Target, the transcriptional regulator MraZ from Planctomycetota: MKDQEMALLIGEFETTIDAKHRLAVNSSFREQIDPEEDGSNFILVLGPDRHLWLYPDESYRRLLASLKRSPLPDRRTRRIDLLFAMARLVKPDKQGRIVLPEKSMERAVISSEVTLTGVFDHIEIWPRAEWERHVEESLPTYGEVLYDASDHLGASGGPTEP

Starting binder, an 86-residue miniprotein: SLEELMEELRELEEELLEEGYSPEDVARELARFVAENADDPEYAYHLLKAVFNFAMRNGISKYEFRDVLGDNLVRILARISGAFSQ

A model of the two together, with the target as the first chain:
């Protein structure tokens, strides 16, 4: 039996939620997902910072299986129950669009303008302005990380353009 | 070609494991190989995915993965992002 392989989800893409609460999962993310290995659908959950998270559904199943093997305290049992109660299976249409439940949008305080960001094992849906603010607040330290990396690598990776 | 780079990556992985390096050290060296050899953004993505899956199979969490790869991860992601941001 081959070891389970996980999708690597990366990238930052701006998009919009339409009046029918539909959200297109960018083709770049769909190219990063193998339907046979990762599943053809998504599980939508509310993340701990109140941003919506999308997992490929087979990846989510594997995550849940790992949690089942731990004895959990009562406090964790209550949190897991809430996780299941808020989790939604969402199936993309032929254009790769998913319908966001109204309750999910309300809980995440999102409207039409969003940014999708890949965080290795899942995609996060952020209000666009909040994501932009998050990036602006993080950029001072991000520049320092890039300069440190450049110094260690002898600036070999510095140029971003040909 | 991607196939050649993937084979070289696998061979490096096997060699380092046989020499007794920790999974963290192996992942670090694999990421260095990717950063130094995968100029094509699509190649870099697939090679990084292989390193990511090596790490996951060996119990390295995604948070440890970021720390272990460090500067090489930043370099690889920047290369890949240029391709996918368009």
């Amino acid at each position: 039996m081959k070891d389970q392989e996980m999708a690597l989800l990366i990238g930052e893409f701006e998009t919009t939620i339409d009046a029918k609460h539909r959200l297109a999962v960018n083709s770049s993310f769909r190219e990063q997902i193998d339907p046979e290995e990762d599943g053809s659908n998504f599980i939508l959950v509310l993340g701990p910072d109140r941003h919506l998270w999308l997992y490929p559904d087979e990846s989510y199943r594997r995550l849940l299986a790992s949690l089942k093997r731990s004895p959990l305290p009562d406090r964790r049992t209550r949190r897991i129950d809430l996780l299941f109660a808020m989790a939604r299976l969402v199936k993309p249409d032929k254009q790769g669009r998913i319908v966001l439940p109204e309750k999910s949008m309300e809980r995440a305080v999102i409207s039409s303008e969003v940014t999708l960001t890949g965080v290795f094992d899942h995609i996060e849906i952020w209000p666009r302005a909040e994501w932009e603010r998050h990036v602006e607040e993080s950029l001072p330290t991000y520049g320092e990380v890039l300069y440190d990396a450049s110094d260690h690598l002898g600036a070999s990776g510095g140029p971003t353009e040909p | 070609s991607l196939e050649e780079l993937m084979e070289e990556l696998r061979e490096l992985e096997e060699e380092l494991l046989e020499e007794g390096y920790s999974p963290e050290d192996v992942a670090r060296e694999l990421a260095r190989f990717v950063a130094e050899n995968a100029d094509d953004p699509e190649y870099a993505y697939h090679l990084l995915k292989a390193v990511f899956n090596f790490a996951m199979r060996n119990g390295i969490s995604k948070y440890e993965f970021r720390d272990v790869l460090g500067d090489n991860l930043v370099r690889i992601l920047a290369r890949i992002s240029g391709a996918f941001s368009q």

The site on the target is mostly loop, comprising E5 to L8, I10 and V119 to D121, with a helical edge formed by S27, S28, E31 and Q32. The binder lays helix 3 along the target's N-terminal stretch, while helix 4 faces its F120 and D121 and helix 5 its I10. All structures and binding outcomes here are computed predictions, and none comes from an experiment.

We begin with K49M and I80L. The binder's K49 lies against target E5 and L8, and its I80 against target I10. Predicted binding is sharply reduced, and the mutant cannot be placed reliably on the target. Losing a positive charge near E5 or reshaping the contact with I10 could be responsible.

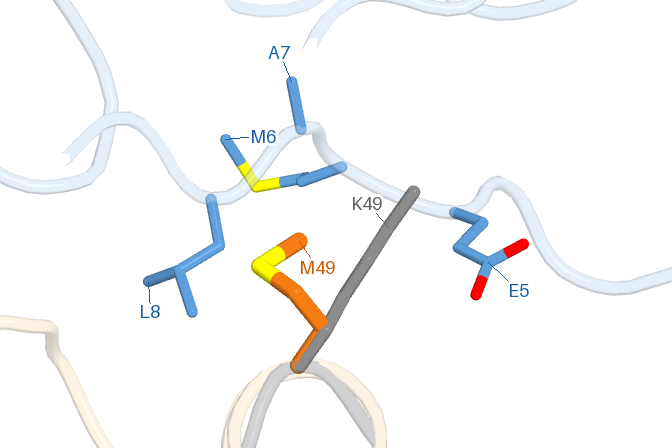
K49M overlaid on the earlier pose beside target E5 to L8, with the old side chain gray, the new one orange and target residues blue. These views use one predicted model apiece and draw its polar contacts as dashes; the description keeps to bonds found in a majority of the models.

Y45N and N53V both alter helix 3. Y45 hydrogen-bonds to the backbone of target L8 and touches L8, I10 and Q32; N53 bonds to the backbone of target M6 and touches E5. Computed binding goes down steeply, leaving no trustworthy pose. Asparagine lacks tyrosine's reach and valine has no polar side chain, so both backbone anchors are probably lost.

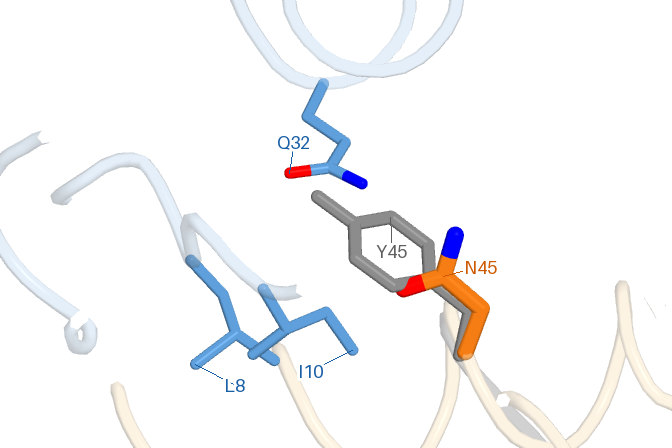
Y45N overlaid on the earlier pose, with target L8, I10 and Q32.

V51A changes a helix 3 residue with no consistent target contact, and V74P a helix 5 residue that only grazes target L146. Predicted binding is improved, and this mutant becomes the parent sequence. A51 stays out of contact and P74 just brushes target V145. Elsewhere, binder F65 and L69 settle against target F120 and K62 against D121, while Y45 leaves I10. The benefit seems indirect, perhaps a small adjustment of the helices, and cannot be assigned to either change.

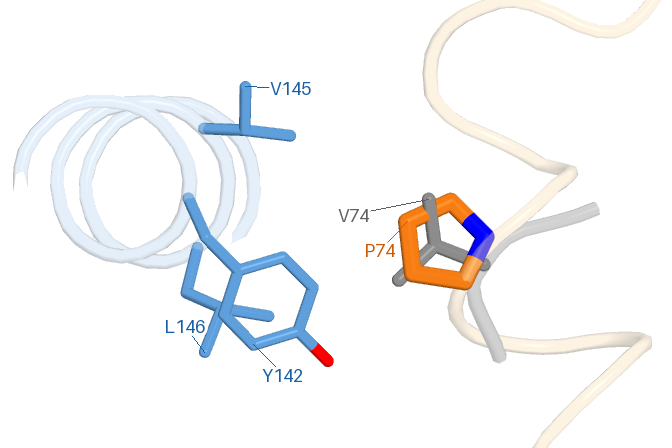
V74P with target Y142, V145 and L146.

Next come L48I and F52I in helix 3, where L48 rests on target L8 and F52 spans target L8, F120 and D121. Predicted affinity decreases. I48 scarcely reaches L8, I52 keeps L8 and F120 but misses D121, and the binder shifts, its L69 leaving F120. Isoleucine is hydrophobic too, but its branching near the backbone may fit this surface less well.

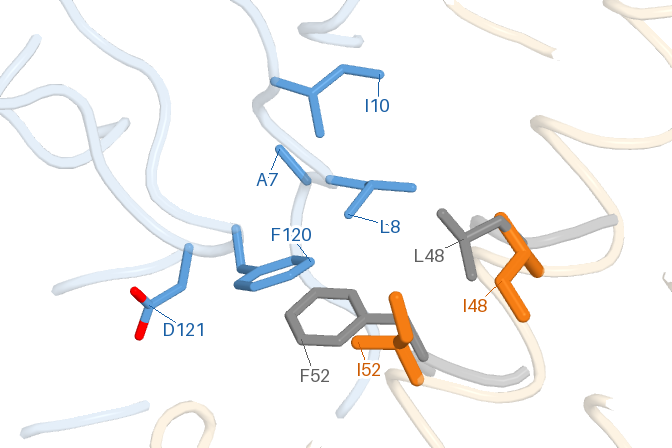
L48I and F52I with target L8, I10, F120 and D121.

R75I, in helix 5, and A83L, in the binder's tail, replace residues that make no lasting contact with the target. The pair is predicted to be damaging. Neither new side chain finds a partner; binder N53 gains contact with target M6, and F84 loses target E31. The contacts offer no clear explanation.

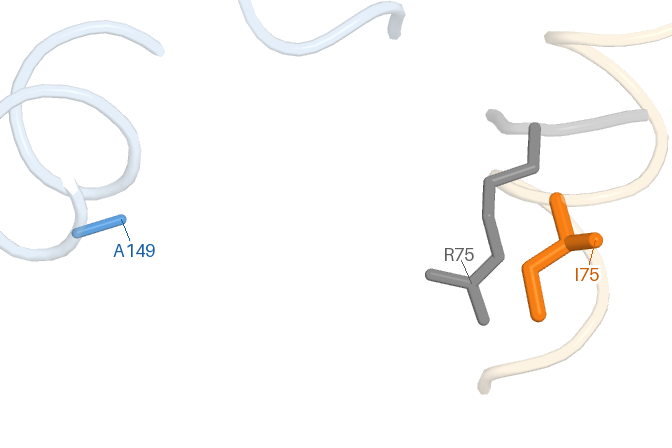
R75I with target A149.

Y45L is paired with Q86R. Y45 holds target L8 and Q32, and the terminal Q86 makes a hydrogen bond through its backbone to target S28. Computed binding falls a long way, and the pose becomes uncertain. Leucine cannot hydrogen-bond to the L8 backbone as tyrosine does, a plausible cause, though the arginine may contribute.

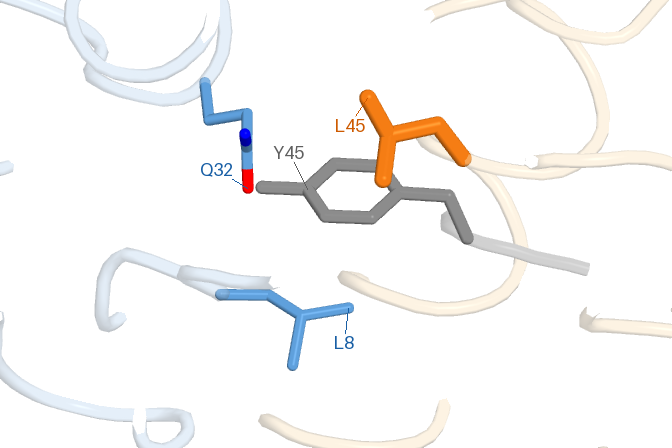
Y45L with target L8 and Q32.

A31G changes a helix 2 residue with no steady target contact. Alongside it, K62A removes a helix 4 lysine that forms a salt bridge with target D121 and a hydrogen bond to the backbone of V119. Predicted affinity increases greatly, and the mutant is the new parent sequence. A62 still touches D121, and binder L48 and L73 now reach target F120. An exposed salt bridge often yields little once the cost of shedding water is paid, and a smaller residue may let the binder close around F120. The glycine's share remains unknown.

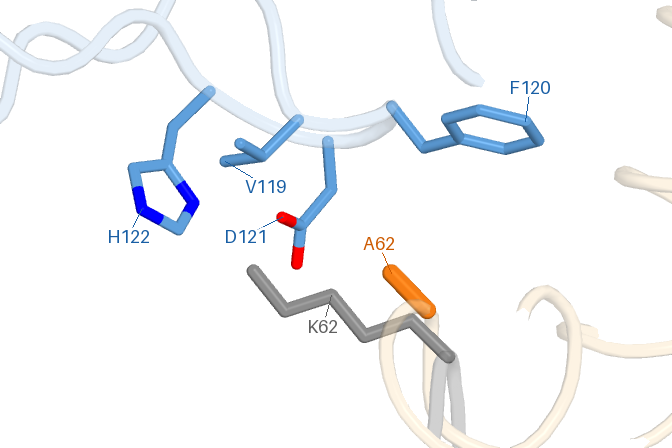
K62A with target V119, F120, D121 and H122.

Y45N is now combined with I80V. In the parent sequence Y45 binds the backbone of target L8 and touches L8, I10 and Q32, while I80 also meets I10. Predicted binding is greatly reduced. N45 merely skims L8, V80 hardly reaches I10, and the binder's tail loses contacts with target S28 and E31. Both replacements appear too short to cover this hydrophobic patch.

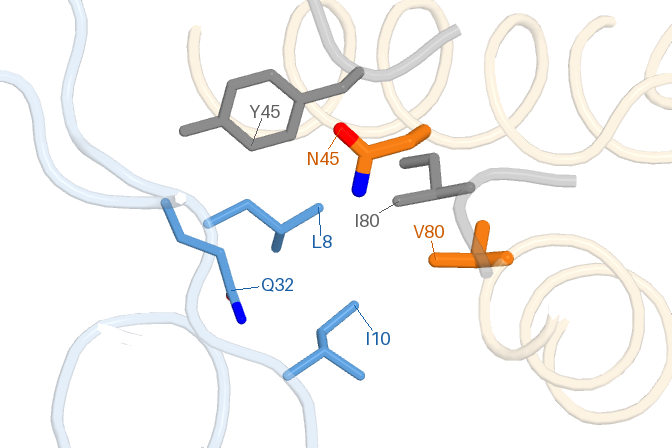
Y45N and I80V with target L8, I10 and Q32.

Y45F takes away the hydroxyl that bonds to the backbone of target L8, and L48V shortens a side chain bridging target L8 and F120. Computed binding goes down. F45 retains L8 and Q32 but loses the hydrogen bond and I10, while V48 touches only L8. The ring seems to do part of tyrosine's job, though the cost of the hydroxyl cannot be separated from that of the leucine.

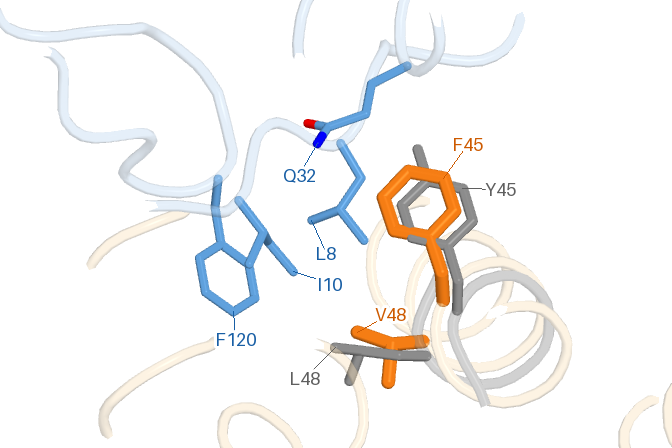
Y45F and L48V with target L8, I10, Q32 and F120.

L69V and L77F involve a helix 4 leucine at the fringe of target F120 and a helix 5 leucine lying on target I10. Together they are predicted to be very damaging. V69 makes no regular contact, and F77 meets F120 instead of I10. Binder L73 loses F120 and the tail loses target S28, suggesting that the larger ring may displace its neighbours.

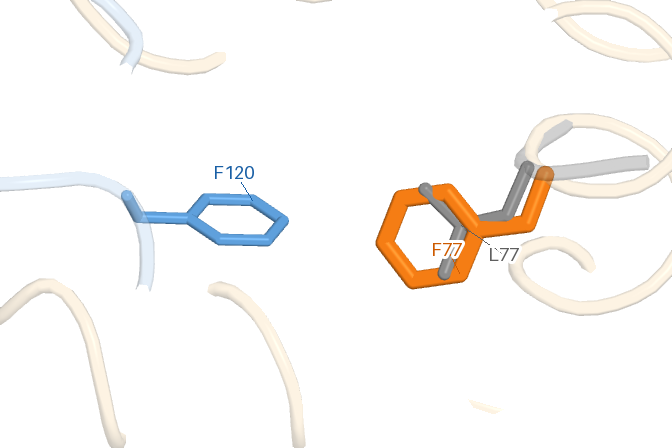
L77F with target F120, the old binder overlaid on the new pose.

L48Y and N53Q enlarge two helix 3 residues: L48, between target L8 and F120, and N53, which touches target E5 and M6 and bonds to the M6 backbone. Predicted affinity decreases markedly, and no dependable pose emerges. Tyrosine may crowd the leucine's space, and glutamine's extra carbon may carry its amide past the backbone partner.

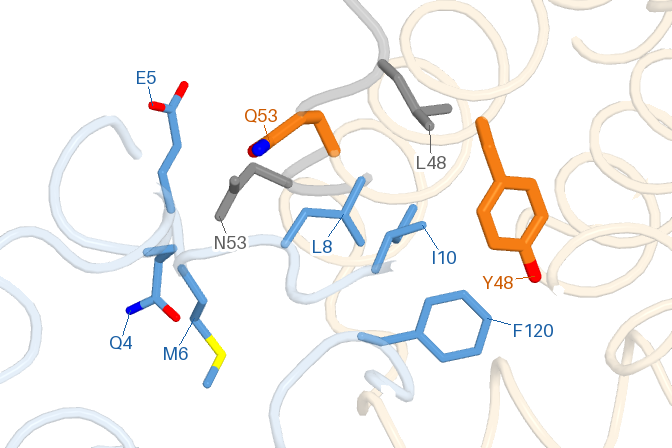
L48Y and N53Q with target Q4, E5, M6, L8, I10 and F120.

In the A62T and Q86I mutant, the outgoing alanine touches target D121 and the glutamine bonds through its backbone to target S27. Predicted binding is reduced. T62 gains a hydrogen bond to D121 and contact with F120, but binder R66 loses its bond to the target V119 backbone, I86 disengages, and S85 releases target E31. The new hydrogen bond apparently does not make up for these losses.

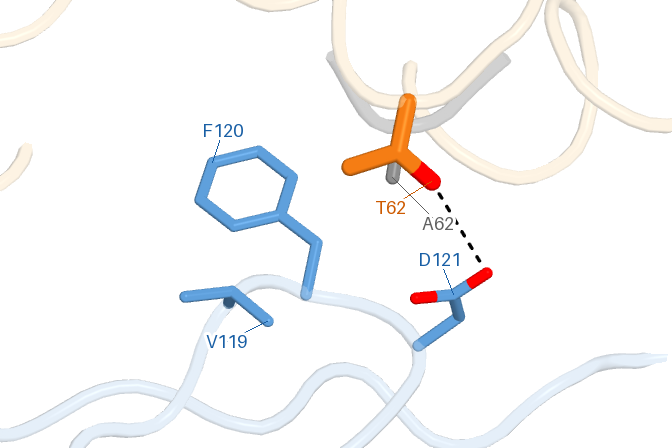
A62T with target V119, F120 and D121.

L48V is then paired with F65Y. Both original residues touch target F120, and L48 also touches target L8. Computed binding drops heavily. V48 again loses F120, whereas Y65 keeps it; binder R66 lets go of target V119, and the tail of S28. The decline exceeds that of Y45F with L48V, hinting that a hydroxyl at position 65 is a liability of its own.

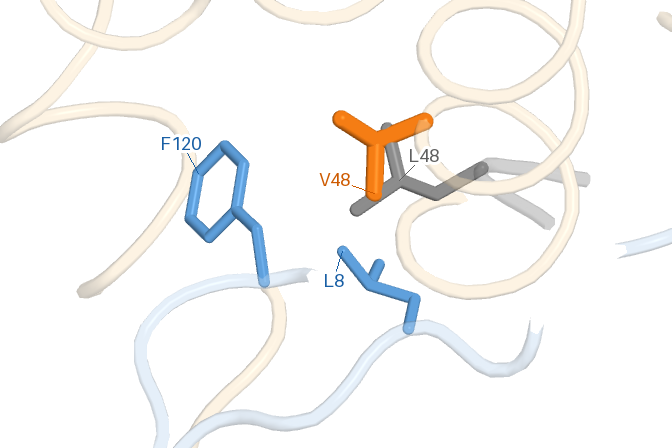
L48V with target L8 and F120.

Y45R and F52S replace two aromatic residues of helix 3, which between them cover target L8, I10, Q32, F120 and D121. The combination is predicted to be severely damaging, and the binder has no convincing placement. A flexible charged chain and a small polar one are presumably poor covers for a largely nonpolar surface.

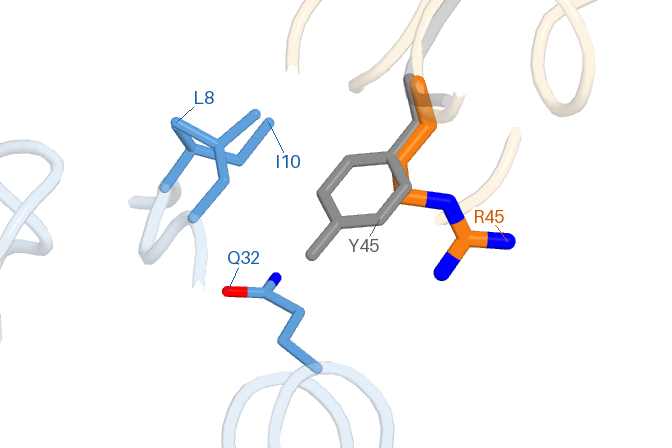
Y45R overlaid on the earlier pose, with target L8, I10 and Q32.

Y45I changes the tyrosine at target L8, I10 and Q32, and S85Y a tail serine that hydrogen-bonds to target E31 and, through its backbone, to S28. Predicted binding is much reduced. I45 only grazes L8, and Y85 holds no stable contact, although binder F84 picks up target I10. Isoleucine cannot supply the backbone bond, and tyrosine is probably too bulky for the serine's place.

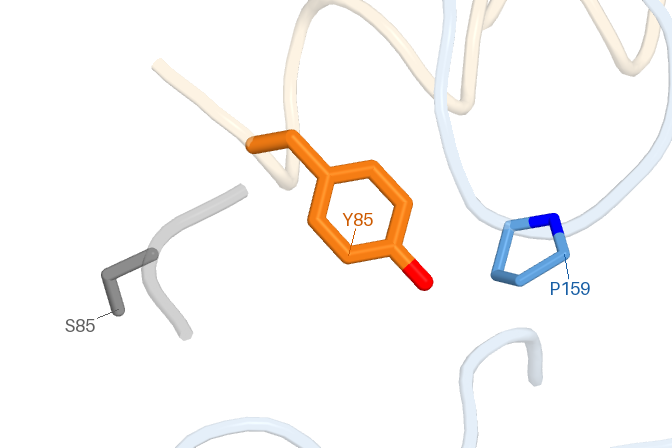
S85Y with target P159, the old binder overlaid on the new pose.

N53K exchanges the amide bonded to the backbone of target M6, while F84L alters a tail residue resting on target S28, E31 and Q32. Computed binding goes down substantially. K53 touches only target E5, L84 comes away, and binder S85 loses its bonds to S28 and E31. A charge near E5 seems a poor substitute for the backbone bond, and the phenyl ring may be what seats the tail.

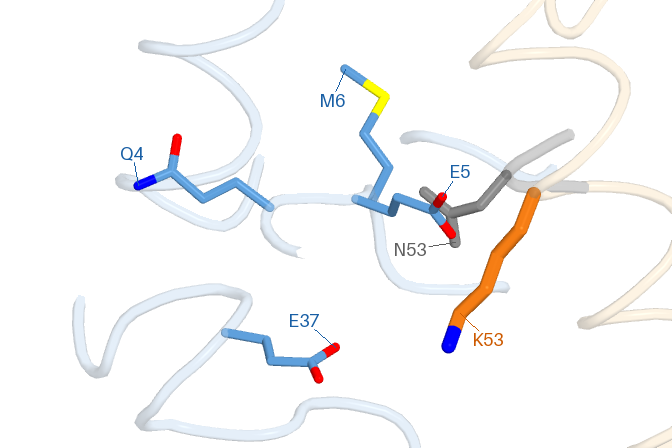
N53K with target Q4, E5, M6 and E37.

A62R and F65H both fall in helix 4, where A62 touches target D121 and F65 touches target F120. There is a large decrease in predicted affinity. R62 lies against target W53 instead of pairing with D121. H65 stays on F120, but binder L48 loses that ring and R66 loses target V119. A long residue at 62 and a more polar ring at 65 may both loosen the fit around F120.

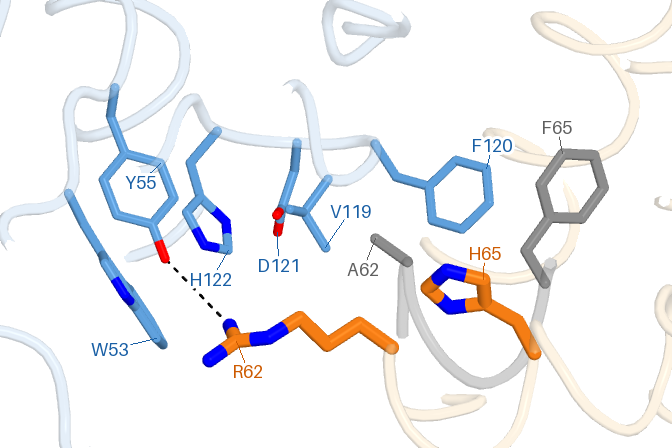
A62R and F65H with target W53, V119, F120 and D121.

The best design of the run carries A31G, V51A, K62A and V74P. Its predicted binding is greatly improved over the start, and its interface is modelled with confidence.

Final binder: SLEELMEELRELEEELLEEGYSPEDVARELGRFVAENADDPEYAYHLLKAAFNFAMRNGISAYEFRDVLGDNLPRILARISGAFSQ

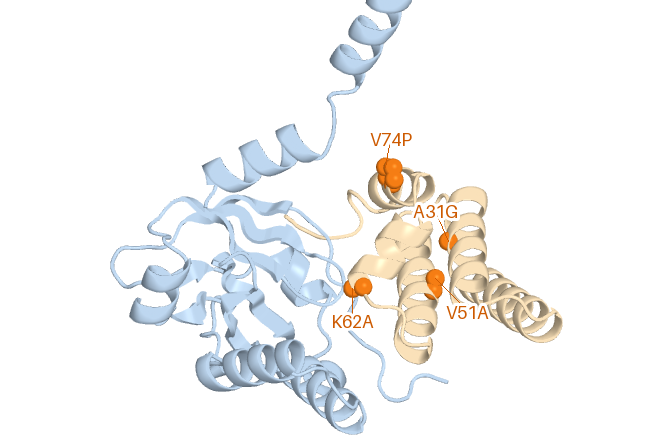
The final complex, with the target pale blue, the binder pale orange and side chains that differ from the start as orange spheres.

The predictions favor a binder that covers the target's L8, I10 and F120 with well-fitted hydrophobic side chains and hydrogen-bonds to the exposed loop backbone. On the binder, that means tyrosine at 45 and asparagine at 53 for the backbones of target L8 and M6, and arginine at 66 for that of V119. L48 and F52 bridge target L8 and F120, F65 and L73 add to the cover of F120, and L77 and I80 meet I10. Alanine is favored at 62, even beside the acidic target D121. In the tail, F84 and a small polar S85 suit the target helix around S28 and E31.

Since the changes came in pairs, these preferences are inferences. The predictions argue against replacing Y45 or N53, shortening or enlarging L48, making the ring at 65 more polar, and putting a long basic residue at 62 for the sake of a salt bridge.